# Tuning an antibody against a HicA family toxin

The starting design is an antibody Fv modelled against a type II toxin-antitoxin system HicA family toxin from Actinomycetes.

Target: MDKDTRKVLQELERQGFAVRISKGGHPMVYKDGVRITTFSGSASDRRSFRNALAPLKRAGFQWPPTR

Starting design: VH: EVQLVQSGAEVKKPGASVKVSCKASGYTFTSFAIHWVRQAPGQGLEWIGGILPLVDTAFYRRKFQGRVTMTADTSTSTVYMELSSLRSEDTAVYYCARRAKYGRAFAYWGQGTLVTVSS VL: DVQVTQSPSSLSASVGDRVTITCRSSESLVTFAGNNALSWYLHKPGKAPQLLIYEASNRASGVPDRFSGSGSGTDFTLTISSLQPEDFATYYCQQSFDPTRTFGQGTKVEIK

Backbone model:
Amino acid sequence: MDKDTRKVLQELERQGFAVRISKGGHPMVYKDGVRITTFSGSASDRRSFRNALAPLKRAGFQWPPTR
Amino acid sequence: EVQLVQSGAEVKKPGASVKVSCKASGYTFTSFAIHWVRQAPGQGLEWIGGILPLVDTAFYRRKFQGRVTMTADTSTSTVYMELSSLRSEDTAVYYCARRAKYGRAFAYWGQGTLVTVSS
Amino acid sequence: DVQVTQSPSSLSASVGDRVTITCRSSESLVTFAGNNALSWYLHKPGKAPQLLIYEASNRASGVPDRFSGSGSGTDFTLTISSLQPEDFATYYCQQSFDPTRTFGQGTKVEIK
């Protein structure tokens, strides 16, 4: 897992989301037990990464963090 | 400031239902789940479940599955918890709670609602 | 569900005493980010519970520094370094590792 992806997943957990890694190695993101998104494809694919962020931002994820 | 204000005390008979409200203010209502926790006399705190208004999705502790329903009304920023088929052991103070902005701990609590179930 | 068990269930203490309460989890509470999903609450009759410690060791806003938390994984401790009159209450640990929440059974701290 690359450094930039790890930072986003750590910030998700700081903001109260839960991160689980599927058997296929794809991060799955939950908020209070509700699955919000799954990071599909390679973590280095910027389009795939942006697509995973959209539903997270709609769920209240603040990225980049204001600090 | 974040505030959770609950409806008043209820007295019910066994077999009835009770619906407790929790009105939220001071934050973006849809962005955080509201959880419910109760304490029966002489007992500890017991998590019941919660609801995430953003996706109108509730999640319940297995013990309460089938007897509890949680709903959210975004127009009034209010969550409701309904517990049916009441028994005397459901007598408790019921709290709503929300997690801190960061992390998962319950930082904000309603004042509590006493529900008494008696013959 | 993840279970958490507190010890002792109750204790008697005097003002000024050091009090230690333990919480043991049936599973590790270490999250993906390396934090511990364990919190401590104070609860008095007629009042809402009050958050004391989050992520095992961080004091919540406004909580006096006589309260401290420690531990990692499955074993956690709440310490009150010098008990004050307002600290006679019931204390709960809570796991928040999985989508559900589980409270310990509580530890009642009583005046001796």
């Amino acid at each position: 897992m690359d450094k930039d992806t790890r930072k986003v997943l750590q910030e998700l957990e700081r903001q109260g989301f839960a991160v689980r890694i599927s058997k296929g190695g794809h991060p799955m993101v939950y908020k209070d037990g509700v699955r919000i998104t799954t990071f599909s494809g390679s973590a280095s694919d910027r389009r795939s990464f942006r697509n995973a962020l959209a539903p997270l931002k709609r769920a209240g994820f603040q990225w980049p963090p204001t600090r | 400031e974040v505030q959770l204000v609950q409806s008043g005390a209820e007295v019910k008979k066994p077999g009835a239902s009770v619906k407790v409200s929790c009105k939220a203010s001071g934050y973006t209502f849809t962005s955080f789940a509201i959880h419910w926790v109760r304490q029966a006399p002489g007992q500890g705190l017991e998590w019941i479940g919660g609801i995430l208004p953003l996706v109108d999705t509730a999640f319940y502790r297995r013990k309460f599955q089938g007897r509890v329903t949680m709903t959210a009304d975004t127009s009034t920023s209010t969550v409701y918890m309904e517990l049916s088929s009441l028994r005397s052991e459901d007598t408790a103070v019921y709290y709503c709670a929300r997690r801190a902005k960061y992390g998962r701990a319950f930082a904000y609590w309603g004042q509590g609602t006493l529900v008494t179930v008696s013959s | 569900d993840v279970q958490v068990t507190q010890s002792p269930s109750s204790l008697s203490a005097s003002v000024g005493d050091r009090v230690t309460i333990t919480c043991r989890s049936s599973e590790s509470l270490v999250t993906f980010a390396g934090n511990n999903a364990l919190s401590w609450y104070l609860h008095k009759p007629g009042k809402a519970p009050q958050l004391l410690i989050y992520e095992a060791s961080n004091r919540a806003s406004g909580v006096p520094d006589r309260f401290s938390g420690s531990g990692s994984g499955t074993d956690f401790t709440l310490t009150i370094s010098s008990l004050q009159p307002e600290d006679f209450a019931t204390y709960y640990c809570q796991q928040s590792f999985d989508p559900t929440r589980t409270f310990g059974q509580g530890t009642k701290v009583e005046i001796k």

Numbering is sequential along each chain. The Fv sits over two acidic target residues: D32 meets heavy-chain H35 and light-chain R101, while E13 meets heavy-chain R104 and the light-chain CDR-L1 loop. Heavy-chain CDR-H2 covers target V34, and light-chain F32 rests on a hydrophobic patch.

All structures and binding effects here come from computation rather than measurement. Each candidate is compared with the parent sequence, the best design so far, and its mutation is carried forward only if it scores higher.

## Light-chain A33->H

Does a larger side chain help in CDR-L1?

Prediction: A33->H scores about level with the parent sequence. Like alanine, histidine touches target Q10 and makes a backbone hydrogen bond to E13. It adds a hydrogen bond to the Q10 backbone, without evident benefit.

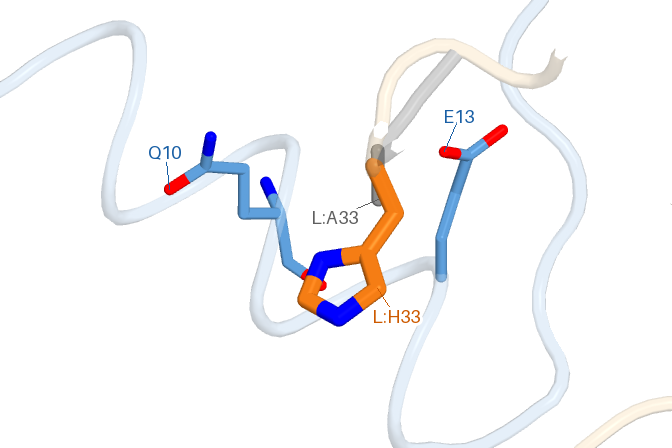
Light-chain A33->H, with the old side chain gray, the new one orange and target Q10 and E13 blue. Here and below, any dashes link polar atoms that lie close in one sampled model; the text follows the consensus of the predictions, so the two can differ.

## Heavy-chain Y102->D

What happens when a CDR-H3 ring becomes an acid?

Prediction: Y102->D is expected to leave affinity about the same. Tyrosine lies against target R14 and Q15, whereas aspartate finds no lasting partner, suggesting that this packing contributes little.

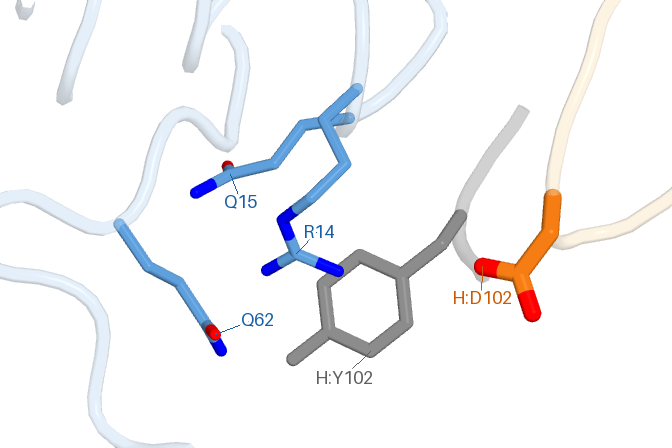
Heavy-chain Y102->D with target R14, Q15 and Q62.

## Light-chain F97->G

Does removing this CDR-L3 side chain matter?

Prediction: F97->G makes no appreciable difference. The ring only grazes target R20 and glycine makes no steady contact, so there is probably little to lose.

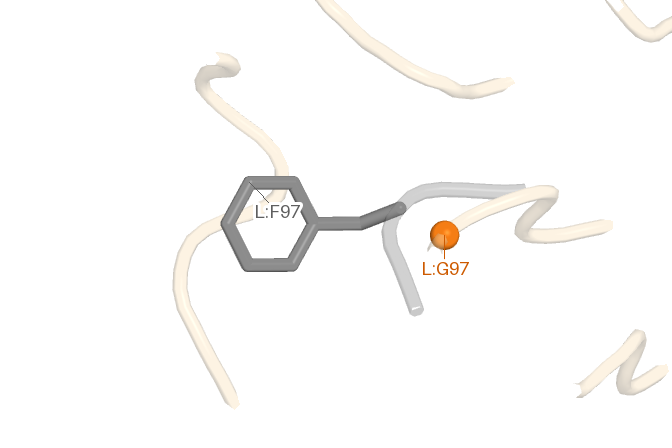
Light-chain F97->G, with no target residue near enough to draw.

## Heavy-chain R99->L

Would leucine suit CDR-H3 better than arginine?

Prediction: R99->L roughly ties with the parent sequence. Arginine hydrogen-bonds to the target Q15 backbone and touches G16, but sits near the like charge of K31. Leucine instead leans on target D32, and relief of repulsion may offset the lost bond.

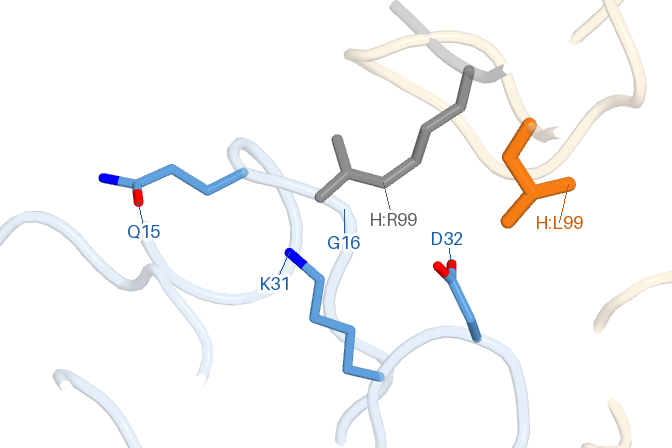
Heavy-chain R99->L with target Q15, G16, K31 and D32.

## Light-chain P99->D

How does CDR-L3 take an added negative charge?

Prediction: Expected affinity holds steady with P99->D. Aspartate rests against target G33 as proline does, and its charge gains no partner.

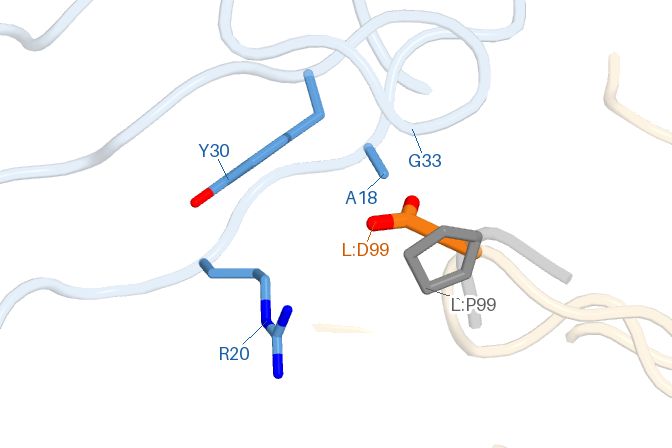
Light-chain P99->D with target R20, Y30 and G33.

## Light-chain T31->H

Can histidine stand in for this CDR-L1 threonine?

Prediction: T31->H scores much like the parent sequence. Threonine's hydrogen bond to target E13 gives way to a glancing contact. Heavy-chain R104 gains a bond to the target G16 backbone, which may compensate.

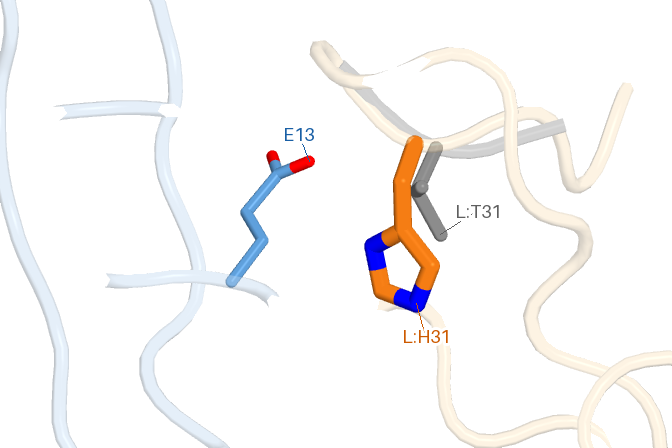
Light-chain T31->H with target E13.

## Light-chain F32->S

What if the CDR-L1 phenylalanine becomes small and polar?

Prediction: F32->S leaves modelled affinity essentially unchanged. Phenylalanine touches target M1, L9, E13, V19 and I21; serine keeps only L9, and the loop loses hydrogen bonds to E13. A new salt bridge between light-chain D98 and target R20 may balance these losses.

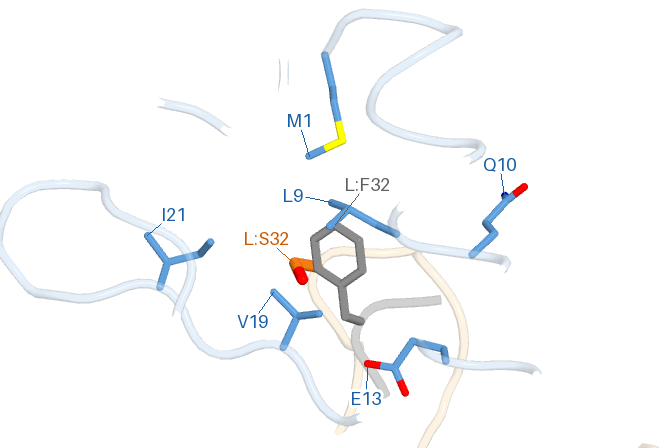
Light-chain F32->S with target M1, L9, E13, V19 and I21.

## Heavy-chain G103->Q

Is a side chain useful at this CDR-H3 glycine?

Prediction: G103->Q comes out about even. Glycine's backbone hydrogen bond to the target R14 backbone disappears and glutamine makes no stable contact, so that bond seems dispensable.

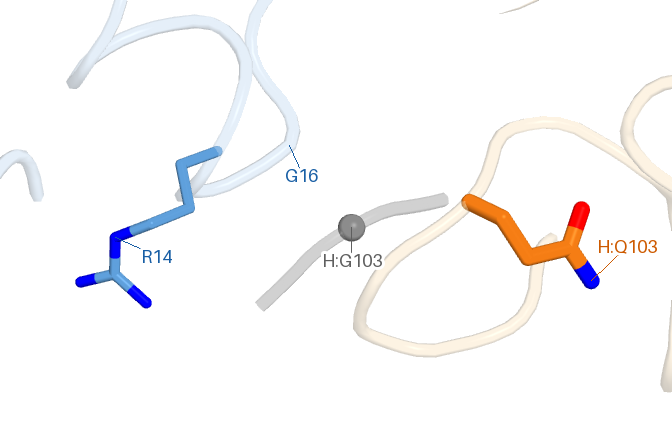
Heavy-chain G103->Q with target R14 and G16.

## Light-chain P99->N

How does a neutral amide fare in place of proline?

Prediction: P99->N scores on a par with the parent sequence. Asparagine touches target G33 just as proline and aspartate do, suggesting an undemanding position.

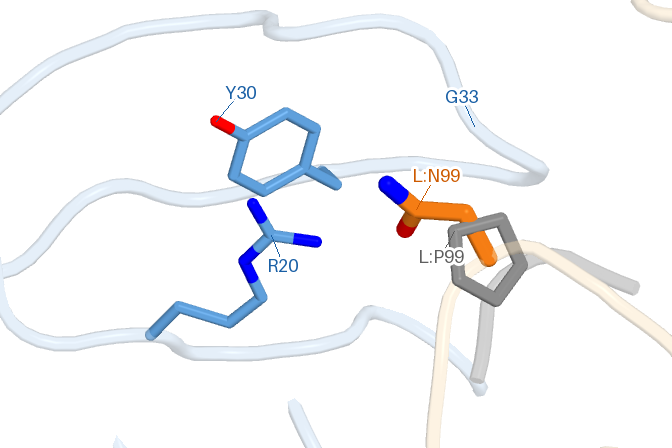
Light-chain P99->N with target R20, Y30 and G33.

## Heavy-chain R104->K

Does the kind of positive side chain matter here in CDR-H3?

Prediction: R104->K is expected to preserve affinity. Lysine still touches target G16 and bonds to the F17 backbone, but loses the E13 salt bridge. Heavy-chain H35 and light-chain R101 also lose their bonds to target D32. The contacts do not explain this tolerance.

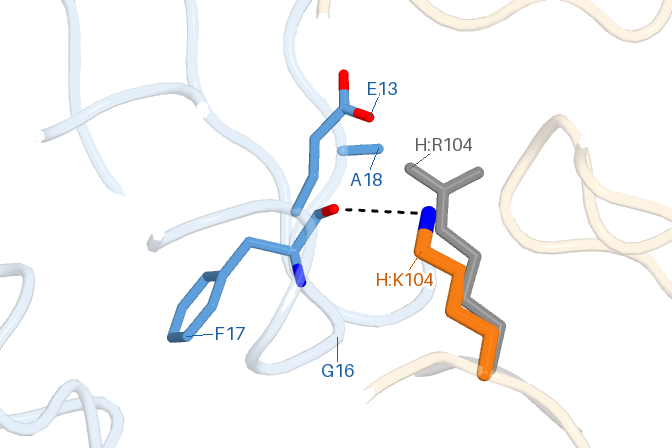
Heavy-chain R104->K with target E13, G16, F17 and A18.

## Heavy-chain K101->H

What does histidine do in place of the CDR-H3 lysine?

Prediction: K101->H scores about the same as the parent sequence. Lysine only brushes target Q15 and Q62, and histidine holds neither, as fits a peripheral position.

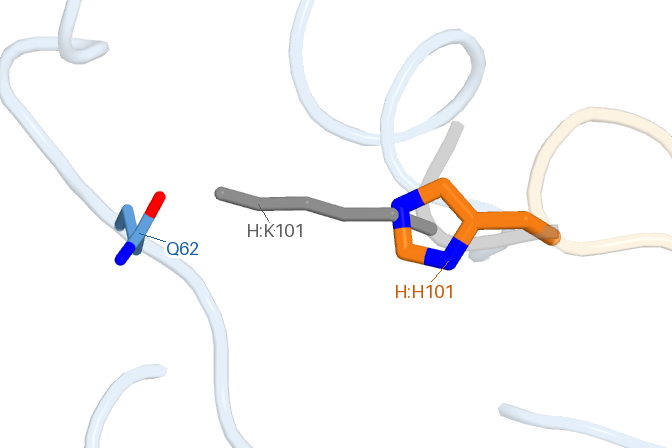
Heavy-chain K101->H with target Q62.

## Heavy-chain R99->F

Would an aromatic ring serve better than arginine?

Prediction: With R99->F, computed affinity stays level. Arginine's bond to the target Q15 backbone goes, as does its charge near K31, and the ring just skims D32. As with leucine, the effects may cancel.

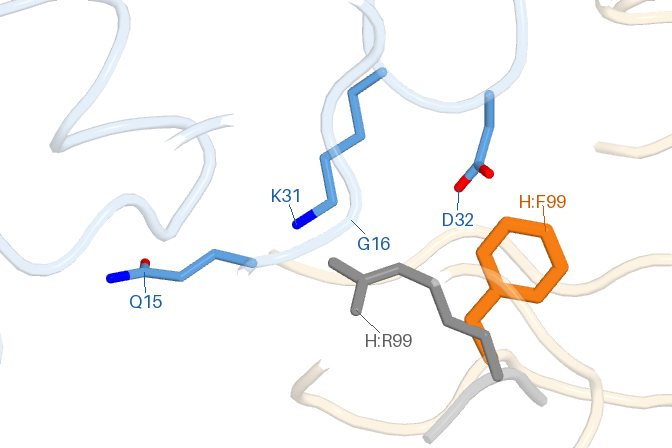
Heavy-chain R99->F with target Q15, G16, K31 and D32.

## Light-chain A33->N

Does an amide suit this CDR-L1 position?

Prediction: A33->N has a neutral outcome. Asparagine stays against target E13 but gives up alanine's backbone hydrogen bond to it and the contact with Q10. A new salt bridge from heavy-chain R99 to target D32 may make up the difference.

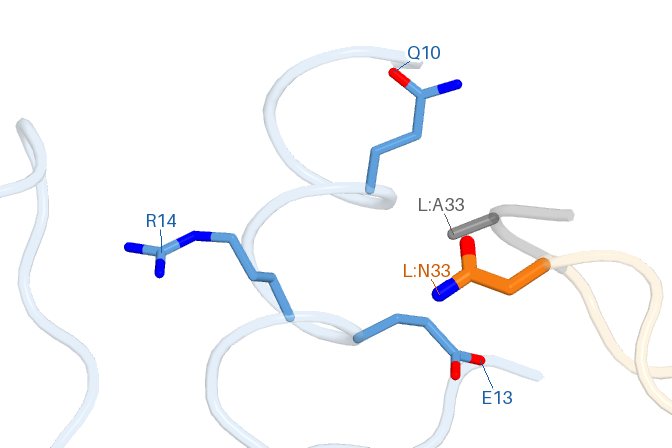
Light-chain A33->N with target Q10, E13 and R14.

## Heavy-chain R104->Q

What if this arginine becomes polar but uncharged?

Prediction: R104->Q is expected to enhance affinity and joins the parent sequence. Arginine's salt bridge to target E13 and contacts with F17 and A18 give way to a hydrogen bond to the G16 backbone. Meanwhile, target D32 gains a salt bridge from heavy-chain R99 and a backbone hydrogen bond from heavy-chain A33.

Those D32 bonds also appear in neutral candidates, so they are unlikely to be the whole explanation. Since lysine brings no gain, the loop may fit better with less positive charge here.

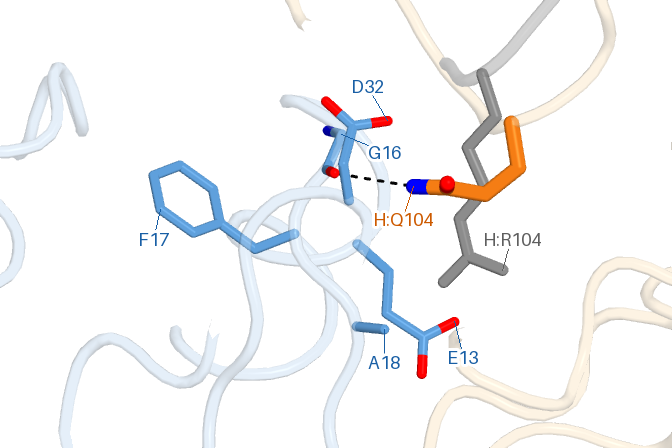
Heavy-chain R104->Q with target E13, G16, F17, A18 and D32.

## Heavy-chain T57->L

Does CDR-H2 benefit from more hydrophobic bulk?

Prediction: T57->L scores below the parent sequence, so threonine stays. Both side chains touch target V34, but with leucine, heavy-chain H35 loses its hydrogen bond to target D32. Neutral candidates lose that bond too, so the contacts leave the cause uncertain.

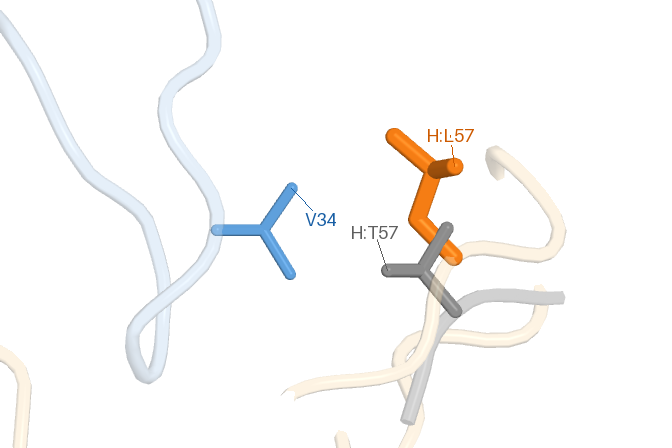
Heavy-chain T57->L with target V34.

## Light-chain F32->I

How does a branched aliphatic side chain compare with the ring?

Prediction: F32->I scores above the parent sequence and is kept. Isoleucine lets go of target M1 but retains L9, V19, I21 and the backbone hydrogen bond to E13, while light-chain T31 settles against target E13. It may fit more snugly than phenylalanine while preserving hydrophobic contact that serine lacks.

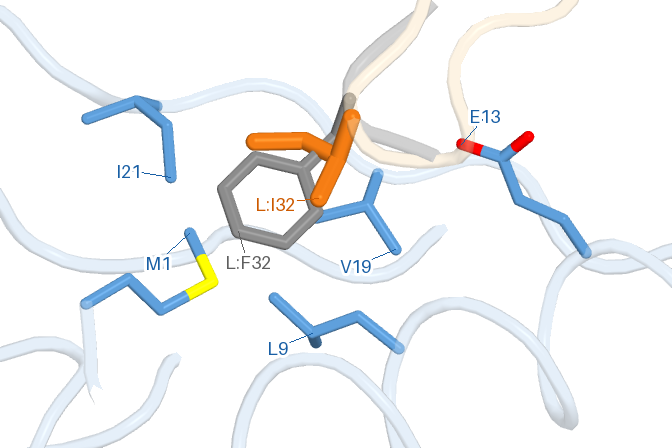
Light-chain F32->I with target M1, L9, E13, V19 and I21.

## Light-chain A33->S

What does adding a hydroxyl next door do?

Prediction: A33->S is expected to enhance affinity and is carried forward. Serine loses alanine's contact with target Q10, keeps the backbone hydrogen bond to E13 and adds one through its hydroxyl, as light-chain T31 releases that glutamate. A short donor may reach the carboxylate better than histidine or asparagine, although those were tried in an earlier parent sequence.

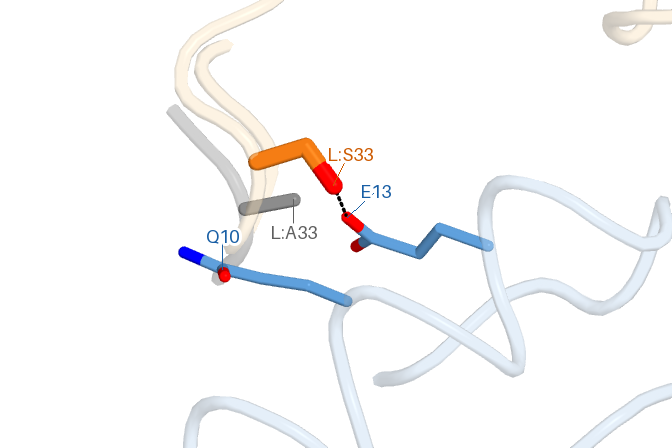
Light-chain A33->S with target Q10 and E13.

## What this target wants from a binder

The best design combines heavy-chain R104->Q with light-chain F32->I/A33->S. It scores far above the start, and its interface is predicted with confidence.

Final design: VH: EVQLVQSGAEVKKPGASVKVSCKASGYTFTSFAIHWVRQAPGQGLEWIGGILPLVDTAFYRRKFQGRVTMTADTSTSTVYMELSSLRSEDTAVYYCARRAKYGQAFAYWGQGTLVTVSS VL: DVQVTQSPSSLSASVGDRVTITCRSSESLVTISGNNALSWYLHKPGKAPQLLIYEASNRASGVPDRFSGSGSGTDFTLTISSLQPEDFATYYCQQSFDPTRTFGQGTKVEIK

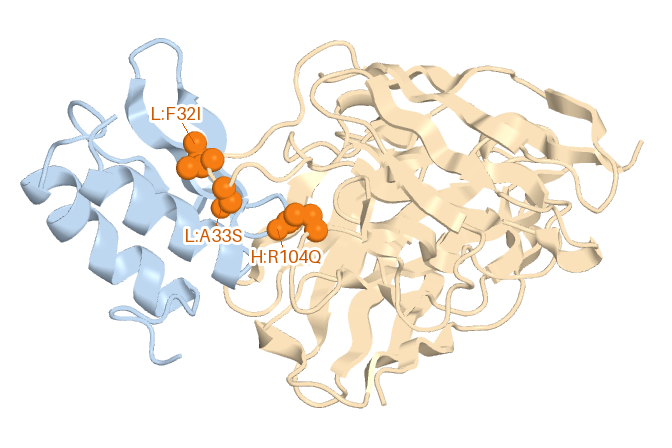
The final complex, with the target pale blue, the binder pale orange, and heavy-chain R104->Q and light-chain F32->I/A33->S as orange spheres.

The predictions favor a branched hydrophobic side chain at light-chain position 32 for target L9, V19 and I21, a small hydroxyl at light-chain 33 for target E13, and a neutral amide at heavy-chain 104 for the target G16 backbone.

In the favored model, heavy-chain H35 and R99 and light-chain R101 surround target D32 with hydrogen bonding and positive charge, though R99 is replaceable in the starting design. Acidic light-chain E27 and D98 pair with target R20, and heavy-chain L52, T57 and F59 cover target V34.

Leucine at heavy-chain 57 is the substitution to avoid, as it is expected to reduce affinity. The predictions also argue against keeping a positive charge at heavy-chain 104 merely for its salt bridge.